Biochemist: A phenylalanine with acidic neighbours stands out at this site on our target, a CAP domain-containing protein from Nannocystis. The binder is a nanobody.

Target sequence: MTSRGRRITCLFAPVCTAMFLGTACSDDGGAATDDATAAVTASPTSDPTTDPTGDTTDDTTGGSAEDPAWMTPYCYTVADKKWLAAWIEHEQQVLERINAARADGADCGSMGSFGPAPALSMEVRLHCAARKHSQDMAERGFFDHVNPDGQDPFDRIEEAGYTGWAALGENIAAGSDDPGMTVQGWLGSDGHCANLMNPQYTHTGVGFYEGTGDLTYYWTQTFGALLP

Starting nanobody: DVQLQESGGGLVQAGGSLRLSCAASGSVDSFYAMGWWRQAPGKEREFVARIDKRGKTLLADSVKGRFTISIDSAENTLALQMNRLKPEDTAVYYCFAALWLMYWGQGTQVTVSS

In silico complex, binder last:
Amino acid sequence: MTSRGRRITCLFAPVCTAMFLGTACSDDGGAATDDATAAVTASPTSDPTTDPTGDTTDDTTGGSAEDPAWMTPYCYTVADKKWLAAWIEHEQQVLERINAARADGADCGSMGSFGPAPALSMEVRLHCAARKHSQDMAERGFFDHVNPDGQDPFDRIEEAGYTGWAALGENIAAGSDDPGMTVQGWLGSDGHCANLMNPQYTHTGVGFYEGTGDLTYYWTQTFGALLP
Amino acid sequence: DVQLQESGGGLVQAGGSLRLSCAASGSVDSFYAMGWWRQAPGKEREFVARIDKRGKTLLADSVKGRFTISIDSAENTLALQMNRLKPEDTAVYYCFAALWLMYWGQGTQVTVSS
């Protein structure tokens, strides 16, 4: 029995096609190019209202936010003290779901089948880079692996202090605040699925941000491995 | 979709040299990084070398001073010059190219006889 998450991606007539354009119903190349095409599971709505990640955020998880890696000028603004508790929970649910998928293995279509892979560990600098990108996409109103300053995921990850890496990667998504739908969307896209399942990665970070950008809800997952 | 094809593998005596090449369907200058991993029989795939879009390199300690990684933009290829080869360098060598995900080639066998 196949465990493919893409068996019937167009069950719902026109809405199904719109929901999975980047995965099953369009020859999108399956693998989103570096433009994050497959992760756009909902049409963007342009609404430039700003929702600050406000000073009023009640941060009850201070212990983990005191890792020295958070204390850099780049990462301090997205440390757990600055992140809503609900957003932190969303990020943890994605991590749990990704690690469950890695434990099972997956068929990533045109990118091949992957057997079980070890669980990824949340890593502070990757976590920082992921949050920075999700916040940036919402605040500056873009959806792309390359930001308006020309920084790619590798530039951001290194700026967060994750250097000496042997492998790096990134998935992005927008339009849904549901961790389950987000992970299913990535699994249903061959390229994103391959990132989730890549056995060379040992570390990850997840950044969820709810803002006022065109798509409202933004996700970034970063992946890495350090030279042993 | 990115496709990668390695070439240049083969059998060589210890102390010898080989040059691996990797051709890419996309421009080698458009990737965030390119590099090489290898897998010896019965072992996990291990990192060898990578080069980023600014030309900054990182090599595994086991190959420093012996291997050189480079990009030839005119030929649209990545290269790995392997000198002073040892039997422990025997492996399948995989080219990778990285954007938001890693793309892999099919691998090329390098066998170093003692």

How do they meet?

Structural biologist: Every structure and outcome here comes from computational prediction, with no assay behind it. Numbering runs sequentially along each chain, without an antibody scheme. The binder's Tyr32, in CDR1, rests against that phenylalanine, Phe154. CDR2 faces the target's Asp152, Asp155, Glu158 and Trp165, while CDR3 reaches Gly191 and His192. Each variant is built on the best design so far, the incumbent, and compared with it.

Biochemist: What does Y32V+R50I+K53A+M102L do?

Structural biologist: Predicted binding is greatly reduced, and the starting design stays. No reliable pose emerges, so the new contacts are unknown. Alanine cannot make Lys53's salt bridges to target Asp152 and Asp155, which may matter, but the side chains meeting target Phe154, Trp165 and Tyr201 change too.

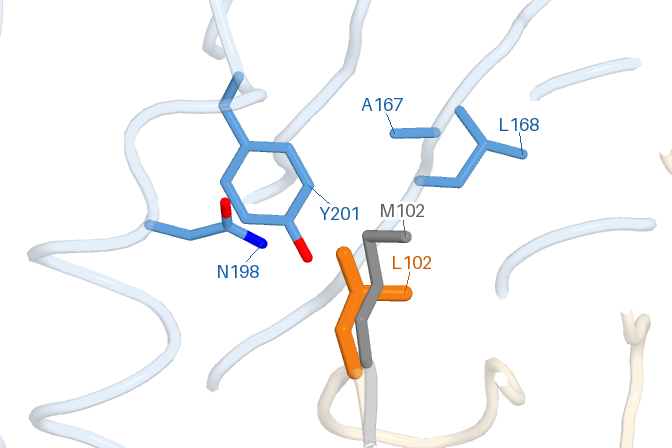
M102L is overlaid on the earlier pose, with the old side chain gray, the new one orange, and target Ala167, Leu168, Asn198 and Tyr201 blue. Only one of the repeated predictions is pictured each time, with dashes for its possible hydrogen bonds; the discussion ignores those that don't recur across predictions.

Biochemist: And T57I+A98I?

Structural biologist: Predicted affinity increases, making this the incumbent. In CDR3, Ala98 touches target Phe154, whereas Ile98 lies against Trp165, Ala167 and Leu168. Binder residues 52 to 54 now meet Phe154. Position 57 makes no lasting contact either way, so better hydrophobic filling at 98 is the likelier explanation, though the edits are not separated.

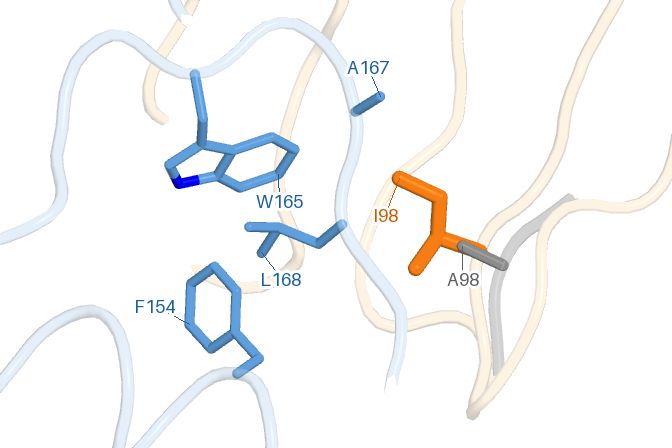
A98I is shown with target Phe154, Trp165, Ala167 and Leu168.

Biochemist: How about Y32I+R54Y+I98G+L101I?

Structural biologist: It is far inferior by the score. Gly98 gives up the isoleucine's packing, and Tyr54 turns a salt bridge with target Asp155 into a hydrogen bond. Ile32 loses target Pro153. Ile101 meets target Gly191, while the binder's Trp100 leaves Gly191 and His192 to lean on Glu170. Emptying position 98 is one plausible cost among several.

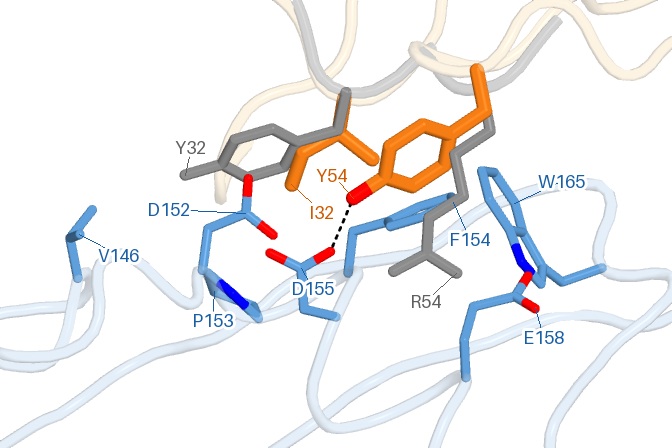
Y32I and R54Y appear with target Asp152, Pro153, Phe154 and Asp155.

Biochemist: What happens with Y32I+R54L+K56R+L101Y?

Structural biologist: Predicted binding is improved, and all four edits carry forward. In CDR2, Lys56 only grazes target Glu158, but Arg56 forms a salt bridge with it. In CDR3, a loosely touching Leu101 becomes a tyrosine that lies against target Gly191, His192 and Asn195 and hydrogen-bonds to His192. The neighbouring Trp100 trades Gly191 and His192 for Val146 and Pro153. Ile32 keeps the tyrosine's partners, and Leu54 stays on target Phe154 while surrendering the Asp155 bridge. The new polar contacts may outweigh that loss.

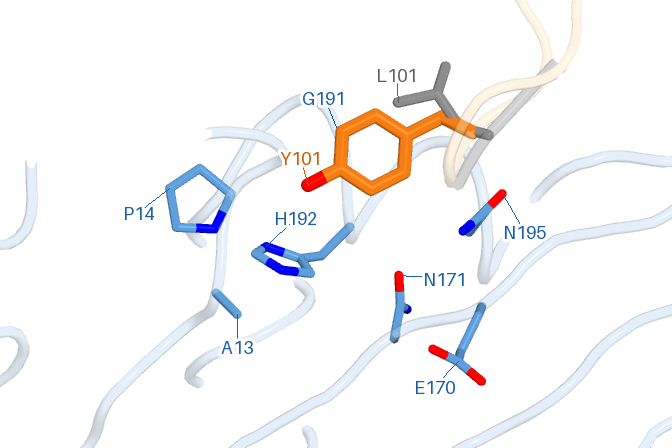
L101Y is shown with target Gly191, His192 and Asn195.

Biochemist: What about K53R+L58Y?

Structural biologist: That pair is expected to hurt badly, so the incumbent stands. Arg53 retains the bridges to target Asp152 and Asp155. Tyr58, also in CDR2, keeps target Leu227 but loses Gly164, and the binder's Asp52 comes off Trp165. Such modest changes do not explain so large a drop.

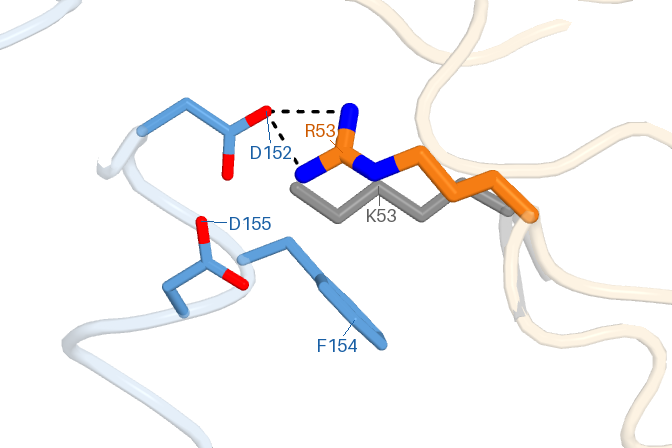
K53R appears beside target Asp152, Phe154 and Asp155.

Biochemist: How does R50L+I98V fare?

Structural biologist: Predicted affinity decreases. The incumbent's Arg50 lies along target Trp165 and hydrogen-bonds to its backbone. Leucine keeps the packing and adds Ala166, but its side chain cannot donate that bond. The shorter Val98 holds target Leu168 and loses Ala167. Either loss could contribute.

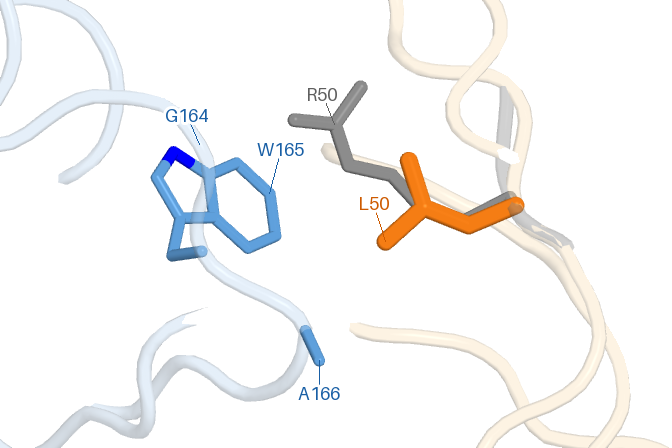
R50L is shown with target Gly164, Trp165 and Ala166.

Biochemist: And R56Y+Y103I?

Structural biologist: These edits are predicted to diminish binding sharply. Neither new side chain keeps a stable contact, so the bridge to target Glu158 and the packing against Met111 both disappear. The binder's Tyr101 picks up Met111 but stops packing against His192. A neutral ring is probably a poor substitute for a positive charge opposite glutamate.

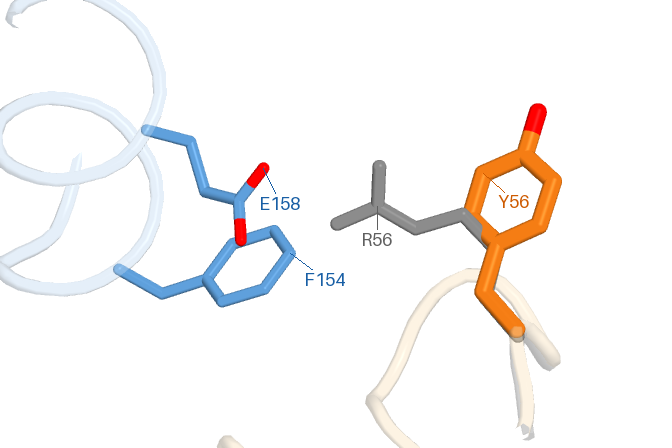
R56Y appears with target Phe154 and Glu158.

Biochemist: What comes of R50K+R56F?

Structural biologist: Predicted binding is much reduced. Lys50 preserves both of arginine's interactions with target Trp165, a residue that the binder's Ile32 gains and Asp52 loses. Phe56 no longer engages target Glu158. That missing bridge is shared with the previous variant, which suggests it matters without isolating it.

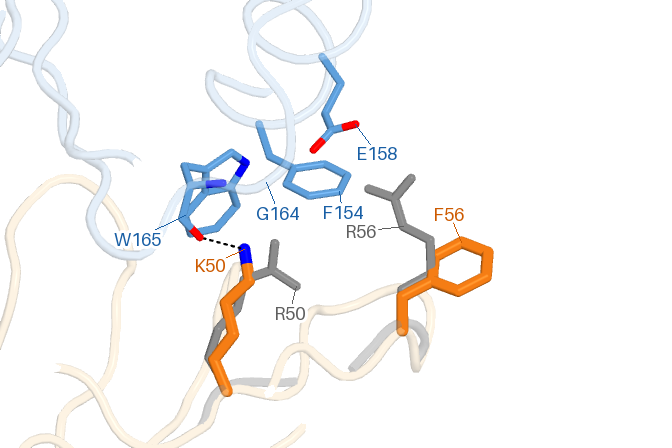
R50K and R56F are shown with target Phe154, Glu158, Gly164 and Trp165.

Biochemist: Where does R50K+L58Y+Y101I+Y103K land?

Structural biologist: By the score it is far inferior to the incumbent. Its placement is too uncertain to read contacts from. Ile101 lacks the hydroxyl for a hydrogen bond to target His192, and Lys103 puts a charge where a ring meets target Met111, but these are only possible causes.

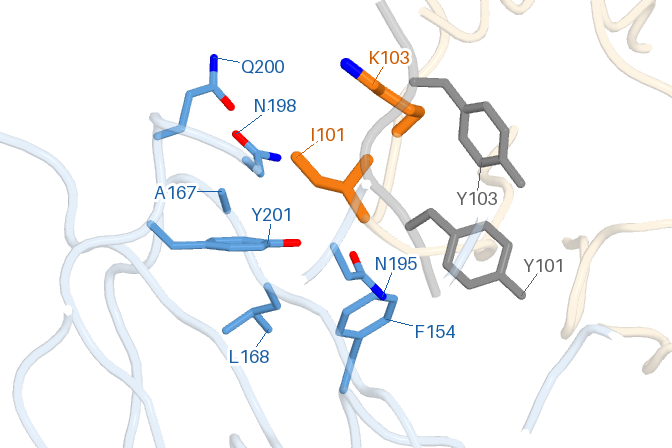
Y101I and Y103K appear with target residues including Asn195, Asn198, Gln200 and Tyr201.

Biochemist: What about K53Y+L54W+L58F+Y103F?

Structural biologist: Predicted affinity decreases steeply, and the variant has no dependable pose. Tyr53 removes the charge paired with target Asp152 and Asp155. Larger rings also replace the leucines against target Phe154 and Leu227, so crowding is conceivable, while position 103 loses its hydroxyl.

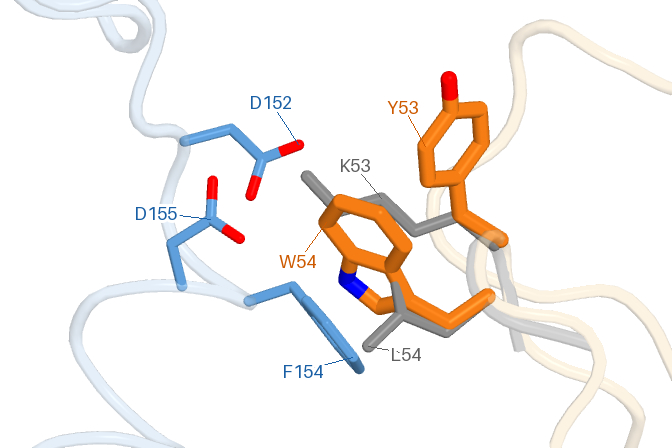
K53Y and L54W are overlaid on the earlier pose beside target Asp152, Phe154 and Asp155.

Biochemist: How does L58P+Y101W compare?

Structural biologist: It is expected to hurt considerably. Pro58 keeps target Leu227 but loses Gly164. Trp101 still covers target Gly191 and Asn195, yet neither packs against His192 nor bonds to it. The binder's Ile32 and Ile98 also lose Pro153 and Leu168, respectively. An aromatic ring alone may be insufficient at 101, although the proline could equally be responsible.

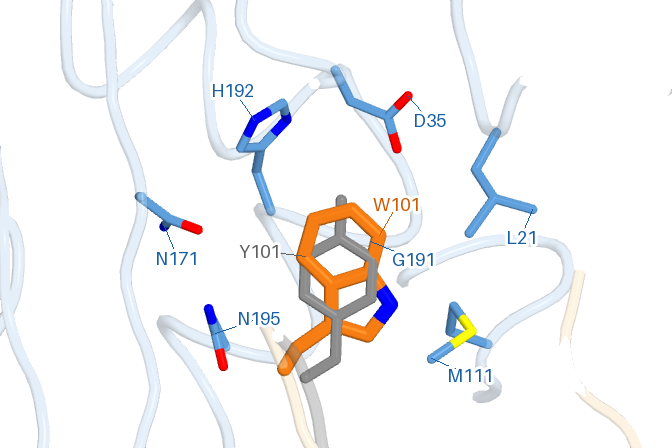
Y101W is shown with target Met111, Gly191, His192 and Asn195.

Biochemist: And L54Y+R56W+L58Y+Y101K?

Structural biologist: This set is predicted to diminish binding greatly. With no trustworthy pose, I can only note that it replaces the binder's partners for target Glu158 and His192 together, and enlarges both contacting CDR2 leucines.

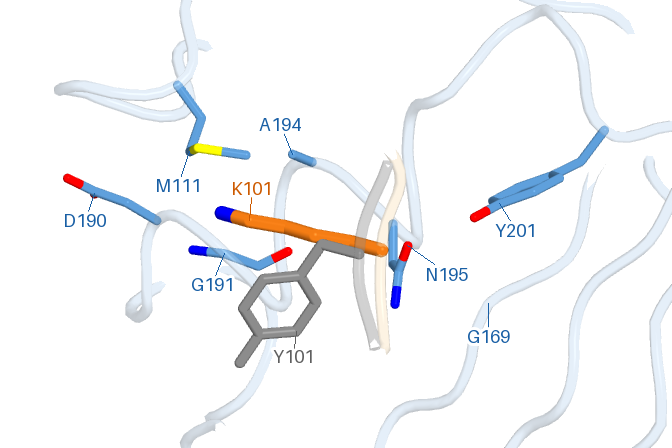
Y101K is overlaid on the earlier pose near target Asp190, Gly191, Ala194 and Asn195.

Biochemist: What does I32Y+Y101P do?

Structural biologist: Predicted binding is strongly reduced, and the nanobody shifts on the target. The restored Tyr32 meets target Asp152 and Phe154 but misses Pro153, while Pro101 keeps only Gly191. The binder's Ile98 swaps Ala167 for Trp165, and Trp100 loses both Val146 and its backbone hydrogen bond with Glu170. Since the starting design accommodates Tyr32, proline distorting CDR3 seems the likelier cause.

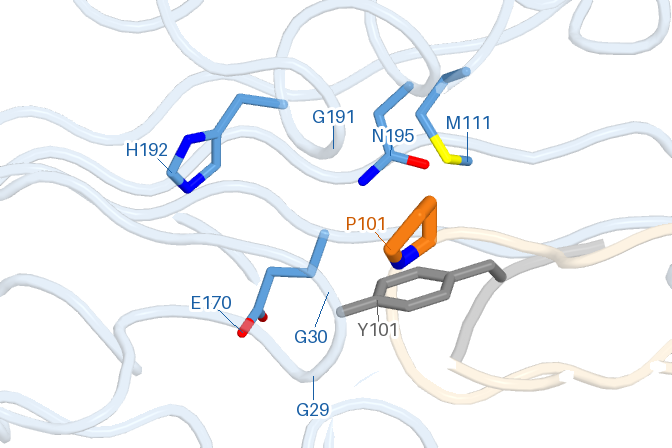
Y101P appears with target Glu170, Gly191, His192 and Asn195.

Biochemist: How about R50F+I98L?

Structural biologist: That variant is far inferior by the score and cannot be placed with confidence. Phe50 cannot supply arginine's hydrogen bond to target Trp165, and leucine's different branching may fit Ala167 and Leu168 less well. Both ideas remain inferences.

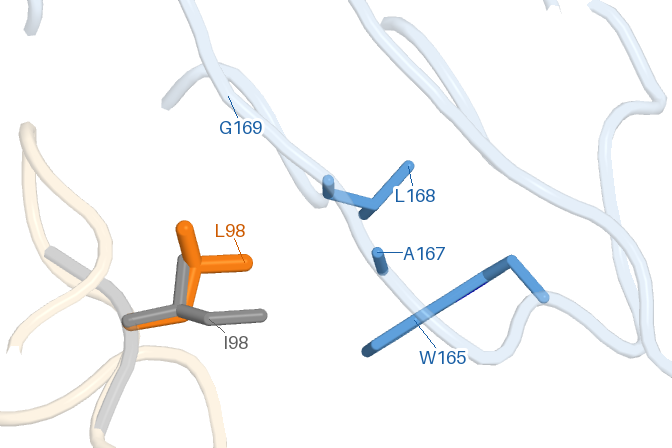
I98L is overlaid on the earlier pose with target Trp165, Ala167, Leu168 and Gly169.

Biochemist: Which design is best overall?

Structural biologist: The one carrying Y32I+R54L+K56R+T57I+A98I+L101Y. It is far superior to the start by the score, and its interface is predicted with confidence.

Final nanobody: DVQLQESGGGLVQAGGSLRLSCAASGSVDSFIAMGWWRQAPGKEREFVARIDKLGRILLADSVKGRFTISIDSAENTLALQMNRLKPEDTAVYYCFAILWYMYWGQGTQVTVSS

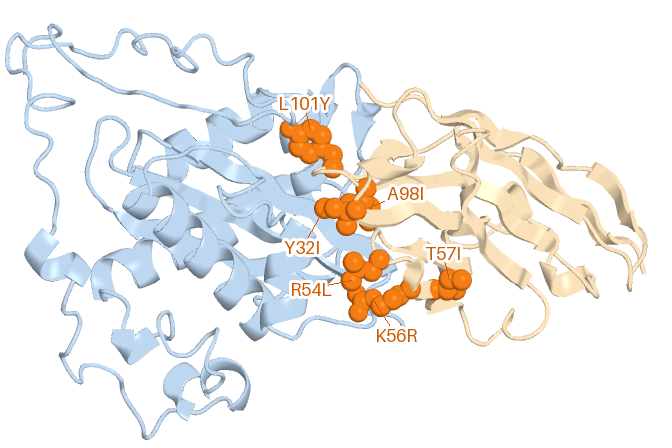
The final complex shows the target pale blue and the binder pale orange, with side chains that differ from the start as orange spheres.

Biochemist: So what does this target want from a binder?

Structural biologist: The predictions favor hydrophobic cover for target Phe154, here including the binder's Ile32 and Leu54, with positive charges for the surrounding acids: Lys53 for Asp152 and Asp155, and Arg56 for Glu158. They also favor keeping Arg50 on target Trp165 and Leu58 against Gly164 and Leu227.

In CDR3, they favor isoleucine at 98 against target Ala167 and Leu168, and tyrosine at 101, which both packs and hydrogen-bonds at His192. The binder's Met102 and Tyr103 cover target Tyr201 and Met111. Its Trp100 and framework Trp37, Phe47 and Trp104 also make contacts, but are never varied.

Variants fare worse when they remove the charge at 53 or 56, replace Arg50, Ile98, Tyr101 or Tyr103, or put an aromatic ring or proline at 58. Because the edits always come in groups, these are combinations to avoid, and each position's share is inferred.